Designing a binder for a largely nonpolar helical surface on a saposin B-type protein

The target is a saposin B-type domain-containing protein from the copepod Tigriopus californicus; the sequence shown may be one domain of it. The binder is a 69-residue minibinder whose first and third helices face the target. The structures and the verdicts on each swap alike are computed from a model's predictions, not measured.

Target sequence: MKTSAVFLLALVASTMAVPHHSNMKALSQARIDVFCDICQVLIQDLDDFITDDTTEGDILGFLENICVPLGLIGLEDICRSFIEEYGPDIIDQLVNENLSPSLLCGPQGLGICDA

Starting design, binder sequence: NPPTFAEEVLQTIDELEPIHVEHARKTGQDPDEARRLINEIRETYKRTGDFAGFLKQYLAIYAKFFGPQ

A model of the two together, with the target as the first chain:
Amino acid sequence: MKTSAVFLLALVASTMAVPHHSNMKALSQARIDVFCDICQVLIQDLDDFITDDTTEGDILGFLENICVPLGLIGLEDICRSFIEEYGPDIIDQLVNENLSPSLLCGPQGLGICDA
Amino acid sequence: NPPTFAEEVLQTIDELEPIHVEHARKTGQDPDEARRLINEIRETYKRTGDFAGFLKQYLAIYAKFFGPQ
């Protein structure tokens, strides 16, 4: 079945008019700088989450779910890479070393932000 | 010339707006409130350039509309 000229023009215009979805890809390609930003977001929610009763398992569960909302902005995979790389150290710093969540991202903790 | 990082963030916010508005409408929530909150994020990011602040505000909006009601 032959495609009409109007349909072919609409397809070409759609592909030419669509900016490549670089904002989602560029956000994920900036991942090195984004790790610090993700960590800063994480510690804001962790500070509210952690109580005297909070366990390692509670923190692990929290970490497994923090990346889901970032899927709408194309950052879920980079967020999961961050948690995979730093999750054990996060738990160790918070549980075994009792590091304040506010210090987690800086040189006293993970060292992924300059301050 | 490729877009700057800030331009990509603003484009992402523009793409988020209809998603949040339609989700609010479909789930019986307030689509005008969803639009207002996304516009607030856009204006704050234009003023500050603070990507971590953008992420924090976005996660709060996400929890409000996609979290337990």

The site poses a mixed chemical problem. Much of it is nonpolar, including target Val41, Pro69, Leu72 and Ile73, and such a surface favors side chains that shed water easily. Set among these residues are polar ones, such as target Asp37 and Gln44, which lose their contacts with water when covered and may need something in return. The starting binder answered with aromatic and aliphatic side chains, among them Phe51, Phe54, Leu55, Tyr58, Leu59 and Tyr62 on helix 3, and Thr12 and Leu16 on helix 1. Each trial below altered one or two binder residues in the running best, the strongest predicted design up to that point.

Trial 1 made the swap A52L, on helix 3. It came out ahead in the prediction and became the running best. Ala52 had rested against target Asp37; Leu52 kept that contact and added target Gln40, while the pose shifted. The likely reason is size: leucine offers more nonpolar surface than alanine.

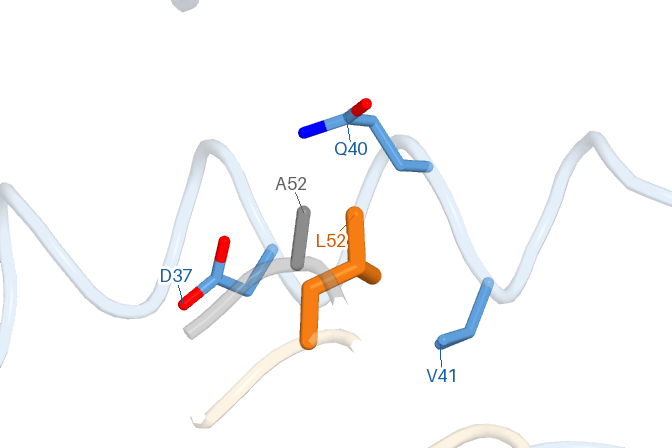
A52L beside target residues Asp37, Gln40 and Val41, with the old side chain gray, the new one orange and the target's residues blue. The close-ups each come from a single predicted structure, whose polar contacts are dashed; the text follows the consensus of the predictions, so the two can differ.

Trial 2 made the swap E8Q, on helix 1. It was predicted to be neutral, so the running best stayed as it was. Glu8 had only grazed target His20; Gln8, in a shifted pose, lightly met target Asn23, Met24 and Leu27. Contacts this slight, before and after, fit a change that made little difference.

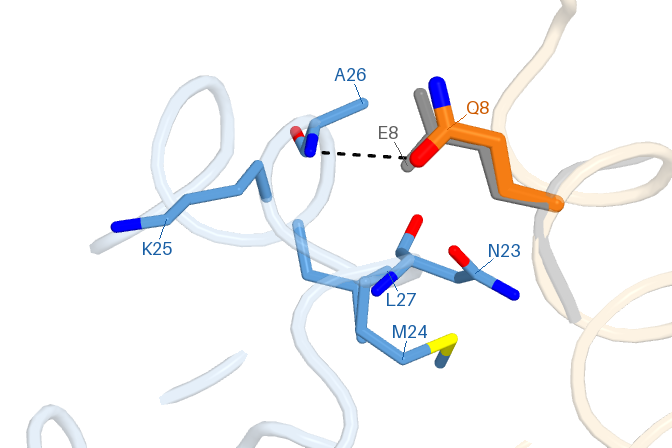
E8Q near target residues Asn23, Met24, Lys25, Ala26 and Leu27, with the old binder laid onto the new pose.

Trial 3 made the swaps E8Q, on helix 1, and K56R, on helix 3. The pair was a better predicted binder and became the running best. Gln8 again made only light contacts, with target Asn23, Met24 and Leu27. Lys56 had lightly touched target Val41 and Gln44, whereas Arg56 formed a hydrogen bond to Gln44. Since E8Q alone had been neutral, the gain probably depended on K56R, though K56R was not tried by itself.

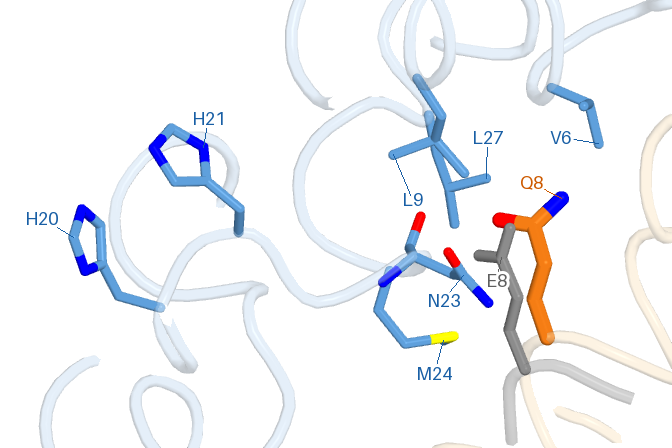
E8Q near target residues His20, His21, Asn23, Met24 and Leu27.

Trial 4 made the swaps P2M, in the loop before helix 1, and Y62M, on helix 3. Together they were predicted to be strongly deleterious, and the running best was kept. Pro2 had no lasting contact with the target, but Tyr62 lay against target Pro69 and Leu72. The model gave no reliable placement for the variant, so its new contacts cannot be read. Loss of the aromatic ring at 62 may have mattered, but the pair does not prove it.

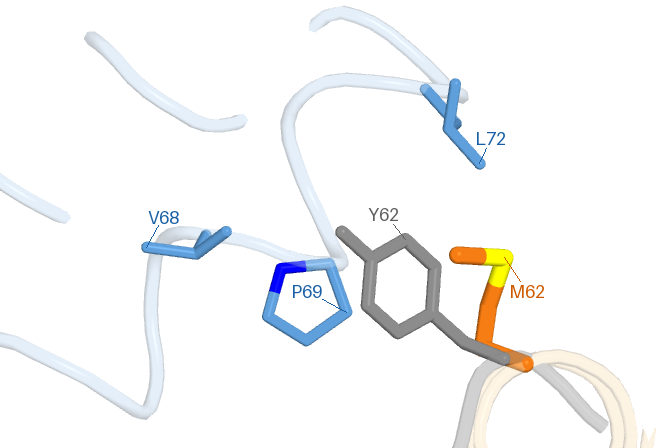
Y62M beside target residues Val68, Pro69 and Leu72.

Trial 5 made the swaps F51L and Y58M, both on helix 3. The double variant came out far behind in the prediction, leaving the running best in place. Phe51 had rested against target Met24 and Asp37. Tyr58 had contacted target Leu72 and Ile73, and its side chain had hydrogen-bonded to the backbone of target Pro69. No dependable pose emerged for the variant. Both swaps replaced an aromatic residue with an aliphatic one, which may be the reason, but their effects cannot be separated.

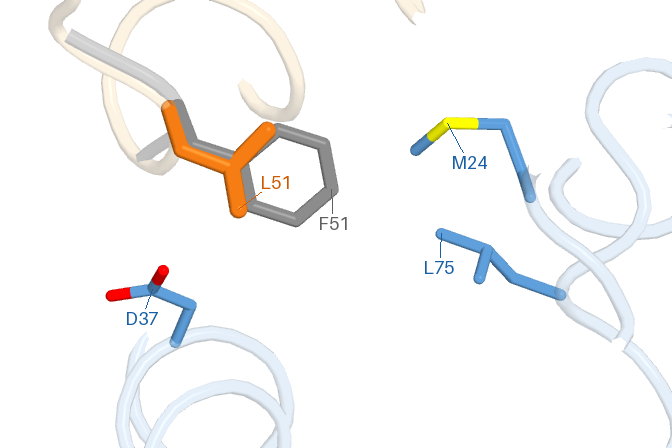
F51L near target residues Met24, Asp37 and Leu75, with the variant laid onto the earlier design's pose.

Trial 6 made the swap L52A, on helix 3. It was a poorer predicted binder and was not carried forward. Leu52 had touched target Asp37 and Gln40; Ala52 kept only Asp37. The pose shifted, and binder Leu59 lost its contact with target Val41. This mirrors trial 1 and again suggests that alanine is too small here.

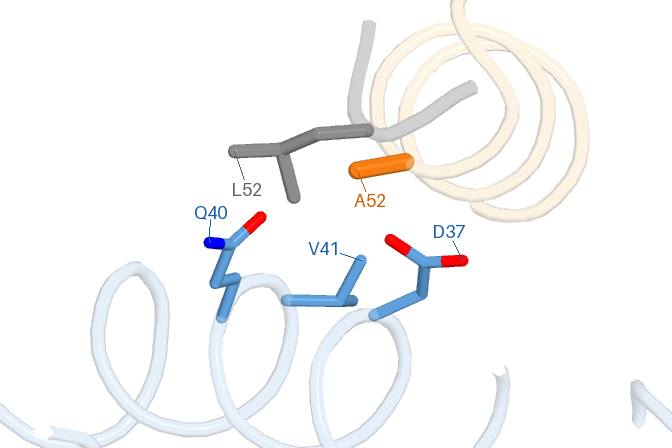
L52A beside target residues Asp37, Gln40 and Val41.

Trial 7 made the swap V9Y, on helix 1. It came out behind in the prediction, and the running best did not change. Val9 had sat against target Met24. Tyr9 instead met target Ile73 and formed a side-chain hydrogen bond to that residue's backbone, while binder Leu16 gained contact with target Leu72. On paper these look like gains, so the contacts do not explain the result.

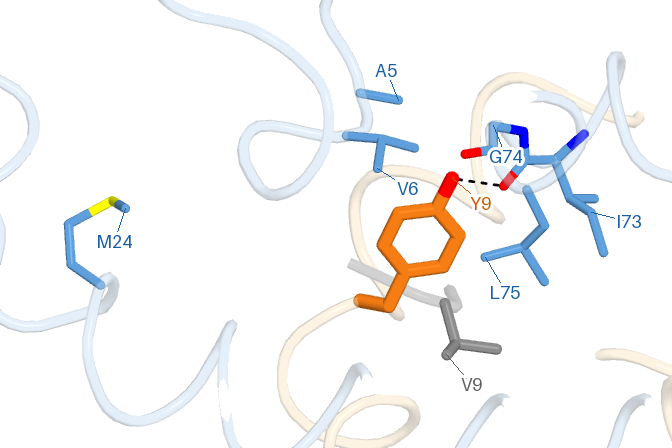
V9Y near target residues Ala5, Val6, Met24, Ile73, Gly74 and Leu75.

Trial 8 made the swap Y62L, on helix 3. This single change was predicted to be strongly deleterious, and the running best stood. Tyr62 had covered target Pro69 and Leu72; with Leu62 the model found no pose it could trust. Leucine is nonpolar too, so greasiness alone seems not to be enough here, and tyrosine's aromatic ring or its hydroxyl may be needed.

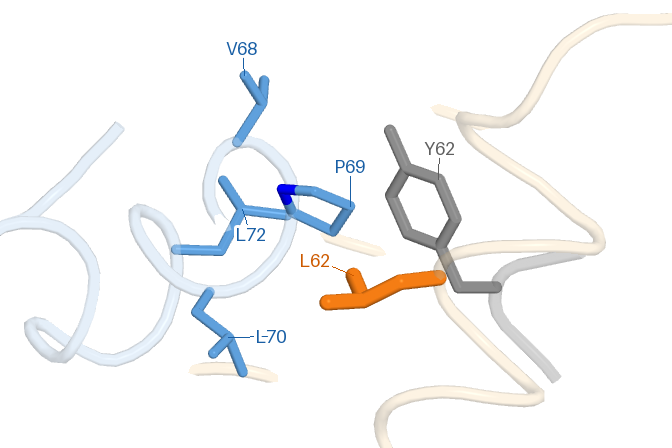
Y62L beside target residues Val68, Pro69, Leu70 and Leu72.

Trial 9 made the swap H20F, on helix 1. It came out far ahead in the prediction and became the running best. His20 had only brushed target Leu72, and so did Phe20. The pose shifted: binder Tyr58 exchanged target Leu72 for Leu70, and binder Leu16 lost Leu72. A nonpolar ring should suit a leucine better than histidine's polar one, but the contacts do not account for so large a gain.

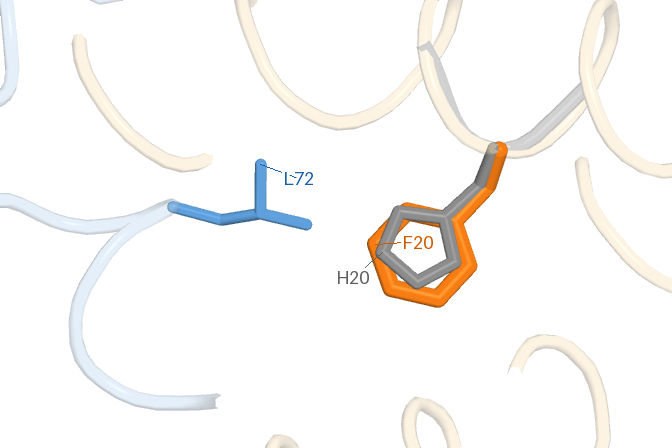
H20F near target residue Leu72, with the old binder laid onto the new pose.

Trial 10 made the swap T12Q, on helix 1. It was a far poorer predicted binder and was dropped. Thr12 had rested against target Ile73. Gln12 kept that contact and added a side-chain hydrogen bond to the backbone of target Leu72, while binder Leu16 and Phe20 gained Leu72 and binder Tyr58 lost Leu70. Glutamine's larger polar group may fit poorly in nonpolar surroundings, though the contact list alone would not have foretold the drop.

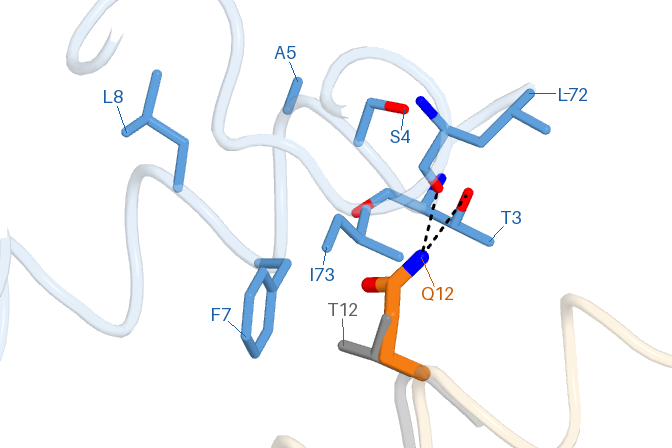
T12Q near target residues Ser4, Phe7, Leu8, Leu72 and Ile73.

Trial 11 made the swap P3L, in the loop before helix 1. It was predicted to be neutral, so the running best remained. Neither Pro3 nor Leu3 held a lasting contact with the target, which fits the lack of effect.

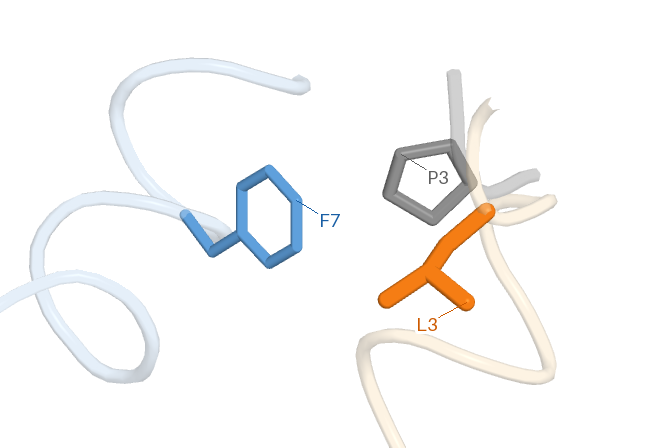
P3L near target residue Phe7.

Trial 12 made the swap R56M, on helix 3. It came out far behind in the prediction, and Arg56 was retained. Arg56 had hydrogen-bonded to target Gln44; Met56 merely lay against it. Elsewhere, binder Phe51 lost target Asp37 and binder Tyr58 lost target Leu70, while binder Leu16 gained Leu72. A nonpolar methionine is probably a poor partner for a polar glutamine.

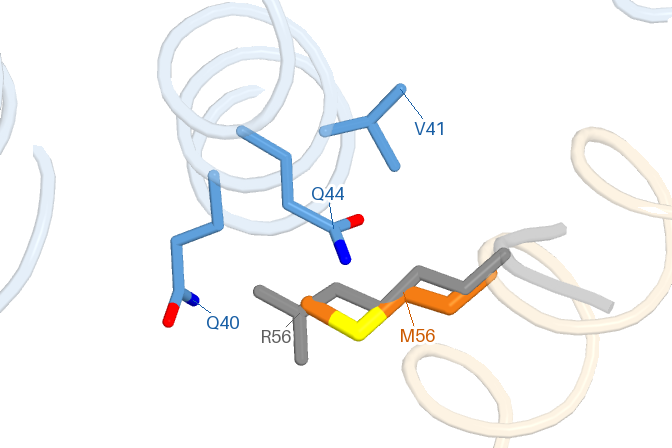
R56M beside target residues Gln40, Val41 and Gln44.

Trial 13 made the swap L52A, on helix 3, this time in the background containing Phe20. It was again a poorer predicted binder, and Leu52 stayed. Ala52 kept target Asp37 but lost Gln40, and the pose shifted. Binder Leu16 gained target Leu72, evidently without making up the difference. The smaller side chain remains the likeliest reason.

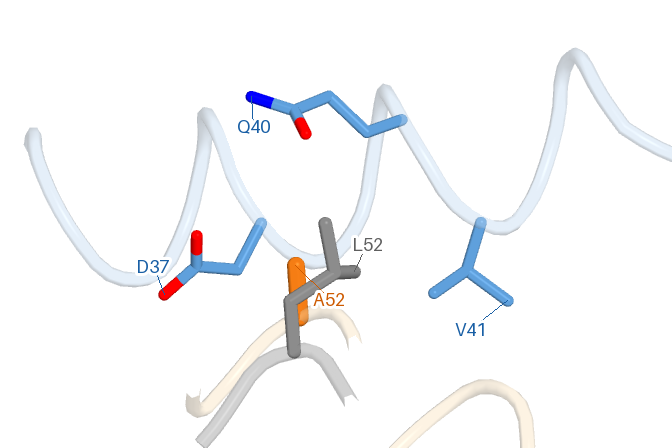
L52A, in the background containing Phe20, beside target residues Asp37, Gln40 and Val41.

Trial 14 made the swaps P3V, in the loop before helix 1, and Y62E, on helix 3. The pair was predicted to be strongly deleterious and was not adopted. Pro3 had no lasting contact, while Tyr62 had covered target Pro69 and Leu72. The variant had no trustworthy pose. A negatively charged glutamate suits those nonpolar residues badly, which makes Y62E the likelier culprit, though the trial did not isolate it.

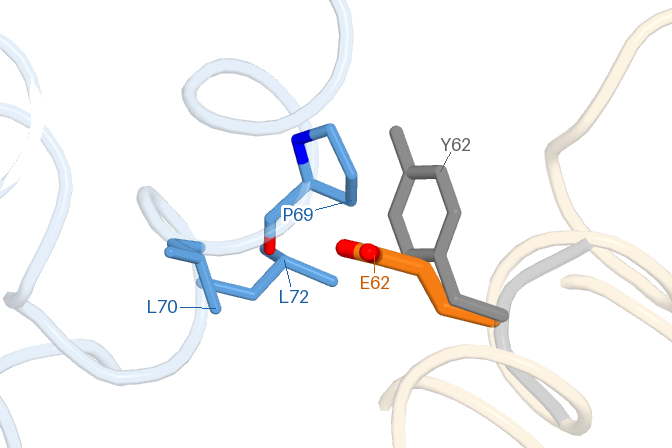
Y62E near target residues Pro69, Leu70 and Leu72, with the variant laid onto the earlier design's pose.

Trial 15 made the swaps Q8E, on helix 1, and L52K, on helix 3. Together they came out far behind in the prediction, and the running best held. Gln8 had met target Phe7, while Glu8 met target Ala26 in a shifted pose. Lys52 kept target Asp37 and Gln40 and even gained a hydrogen bond to Gln40. The listed contacts therefore do not explain the drop, nor can it be assigned to either swap.

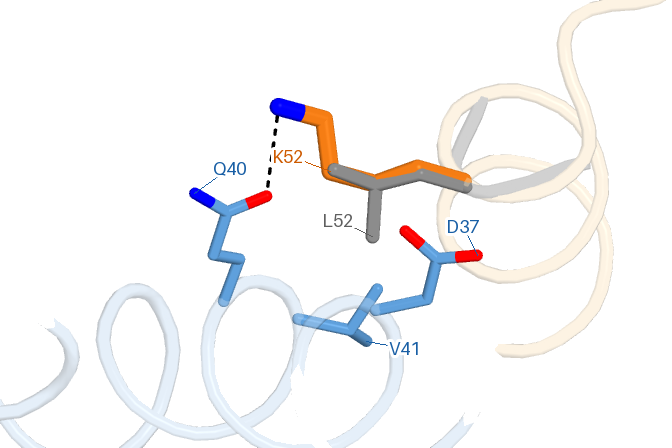
L52K beside target residues Asp37, Gln40 and Val41, with the old binder laid onto the new pose.

Trial 16 made the swaps F5Y, on helix 1, and L55V, on helix 3. The double variant was a far poorer predicted binder and went no further. Phe5 had grazed target Leu11, a contact Tyr5 lost. Leu55 had met target Asp37 and Val41; Val55 met Val41 and Ile73. Binder Phe51 lost Asp37, Arg56 lost its hydrogen bond to Gln44, and Tyr58 lost Leu70, while Leu16 gained Leu72. Valine's smaller size may have contributed, but the two swaps were not separated.

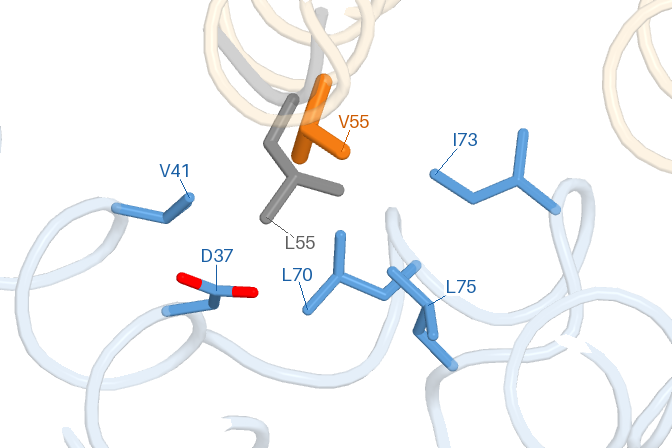
L55V near target residues Asp37, Val41, Leu70, Ile73 and Leu75.

Trial 17 made the swaps E15T, on helix 1, and F51K, on helix 3. The combination was predicted to be strongly deleterious, so neither was kept. Glu15 had touched and hydrogen-bonded to target Ser4, and Phe51 had rested against target Asp37 and Leu75. The variant's pose was too uncertain to interpret. Replacing a nonpolar ring with a charged lysine next to Leu75 may have hurt, but losing Glu15 could also have played a part.

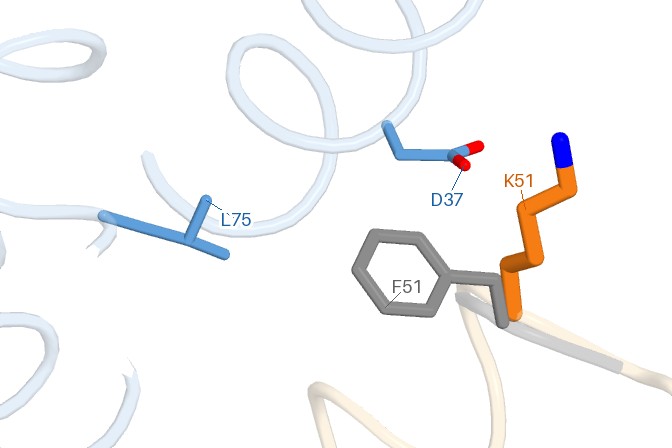
F51K near target residues Asp37 and Leu75, with the variant laid onto the earlier design's pose.

Trial 18 made the swaps T44N, on helix 2, and L52A, on helix 3. The pair came out behind in the prediction, and the running best was unchanged. Neither Thr44 nor Asn44 of the binder held a lasting contact. Ala52 only skimmed target Asp37, Gln40 and Val41, and binder Leu59 lost Val41, although binder Leu16 and Phe20 gained Leu72. L52A alone had already fallen behind in this background, so it probably accounts for much of the result.

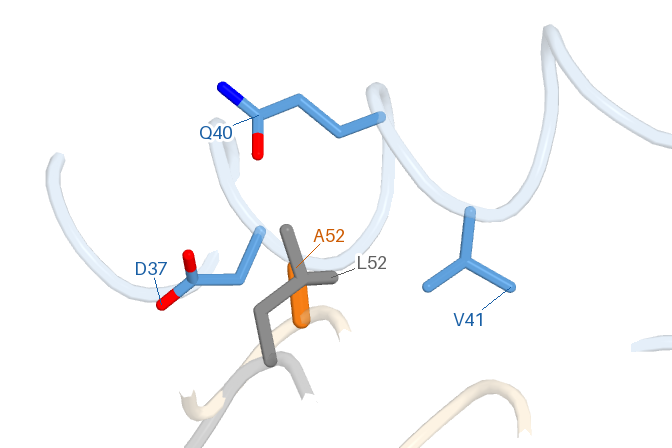
L52A, made together with T44N, beside target residues Asp37, Gln40 and Val41.

Trial 19 made the swap F54W, on helix 3. It was a far poorer predicted binder, and Phe54 was kept. Both Phe54 and Trp54 contacted target Ile73, but the pose shifted, and binder Phe51 lost Leu75 while Tyr58 lost Leu70. Tryptophan is aromatic too, so its greater bulk is the likelier problem.

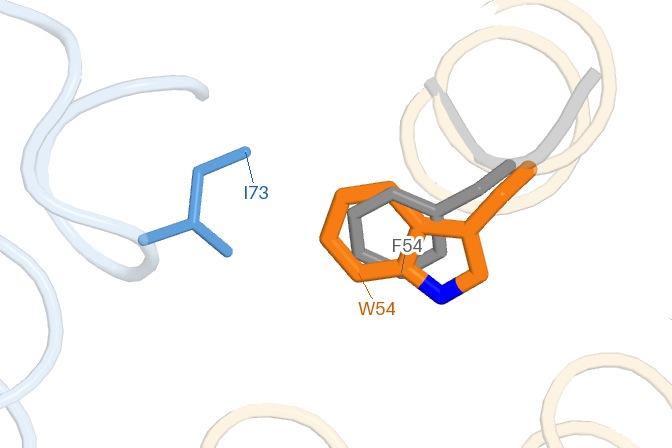
F54W near target residue Ile73, with the old binder laid onto the new pose.

The overall best was the design from trial 9, which carries A52L, E8Q, K56R and H20F and was predicted to be a far better binder than the starting design.

Final design, binder sequence: NPPTFAEQVLQTIDELEPIFVEHARKTGQDPDEARRLINEIRETYKRTGDFLGFLRQYLAIYAKFFGPQ

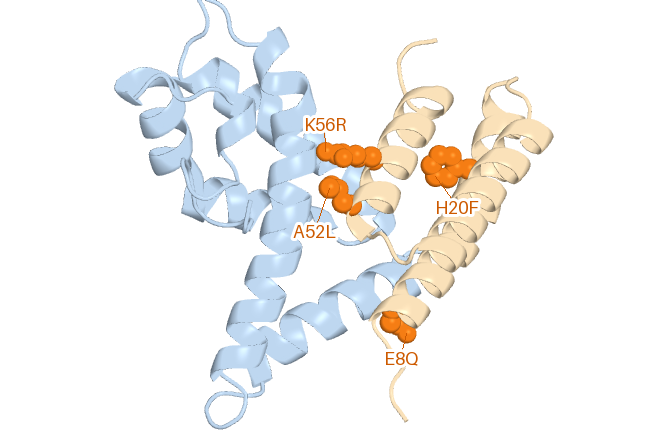
The whole final complex, with the target pale blue, the binder pale orange and the side chains that differ from the start as orange spheres.

What this target wants from a binder, as far as the predictions show, is a well-fitted nonpolar helix 3 with a polar contact in the right place. At position 52 they favor leucine over alanine, a preference seen in both backgrounds tested. At 62 they favor tyrosine: leucine alone was strongly disfavored, and methionine and glutamate failed in pairs. At 54 phenylalanine is preferred to the bulkier tryptophan. At 56 arginine, hydrogen-bonded to target Gln44, is clearly preferred to methionine, while its advantage over lysine was seen only alongside E8Q.

On helix 1, the predictions favor phenylalanine at 20, threonine over glutamine at 12, and valine over tyrosine at 9. Phe51, Leu55, Tyr58 and Glu15 also contact the target and look worth keeping, but they were altered only in pairs, so their individual importance is unsettled. Position 3 tolerated leucine, and glutamine at 8 was neutral by itself.

The predictions advise against shrinking Leu52, replacing Tyr62, or assuming that an added hydrogen bond will help. V9Y and T12Q each gained one and still fell behind, so a new contact is best judged by what it does to the interface as a whole.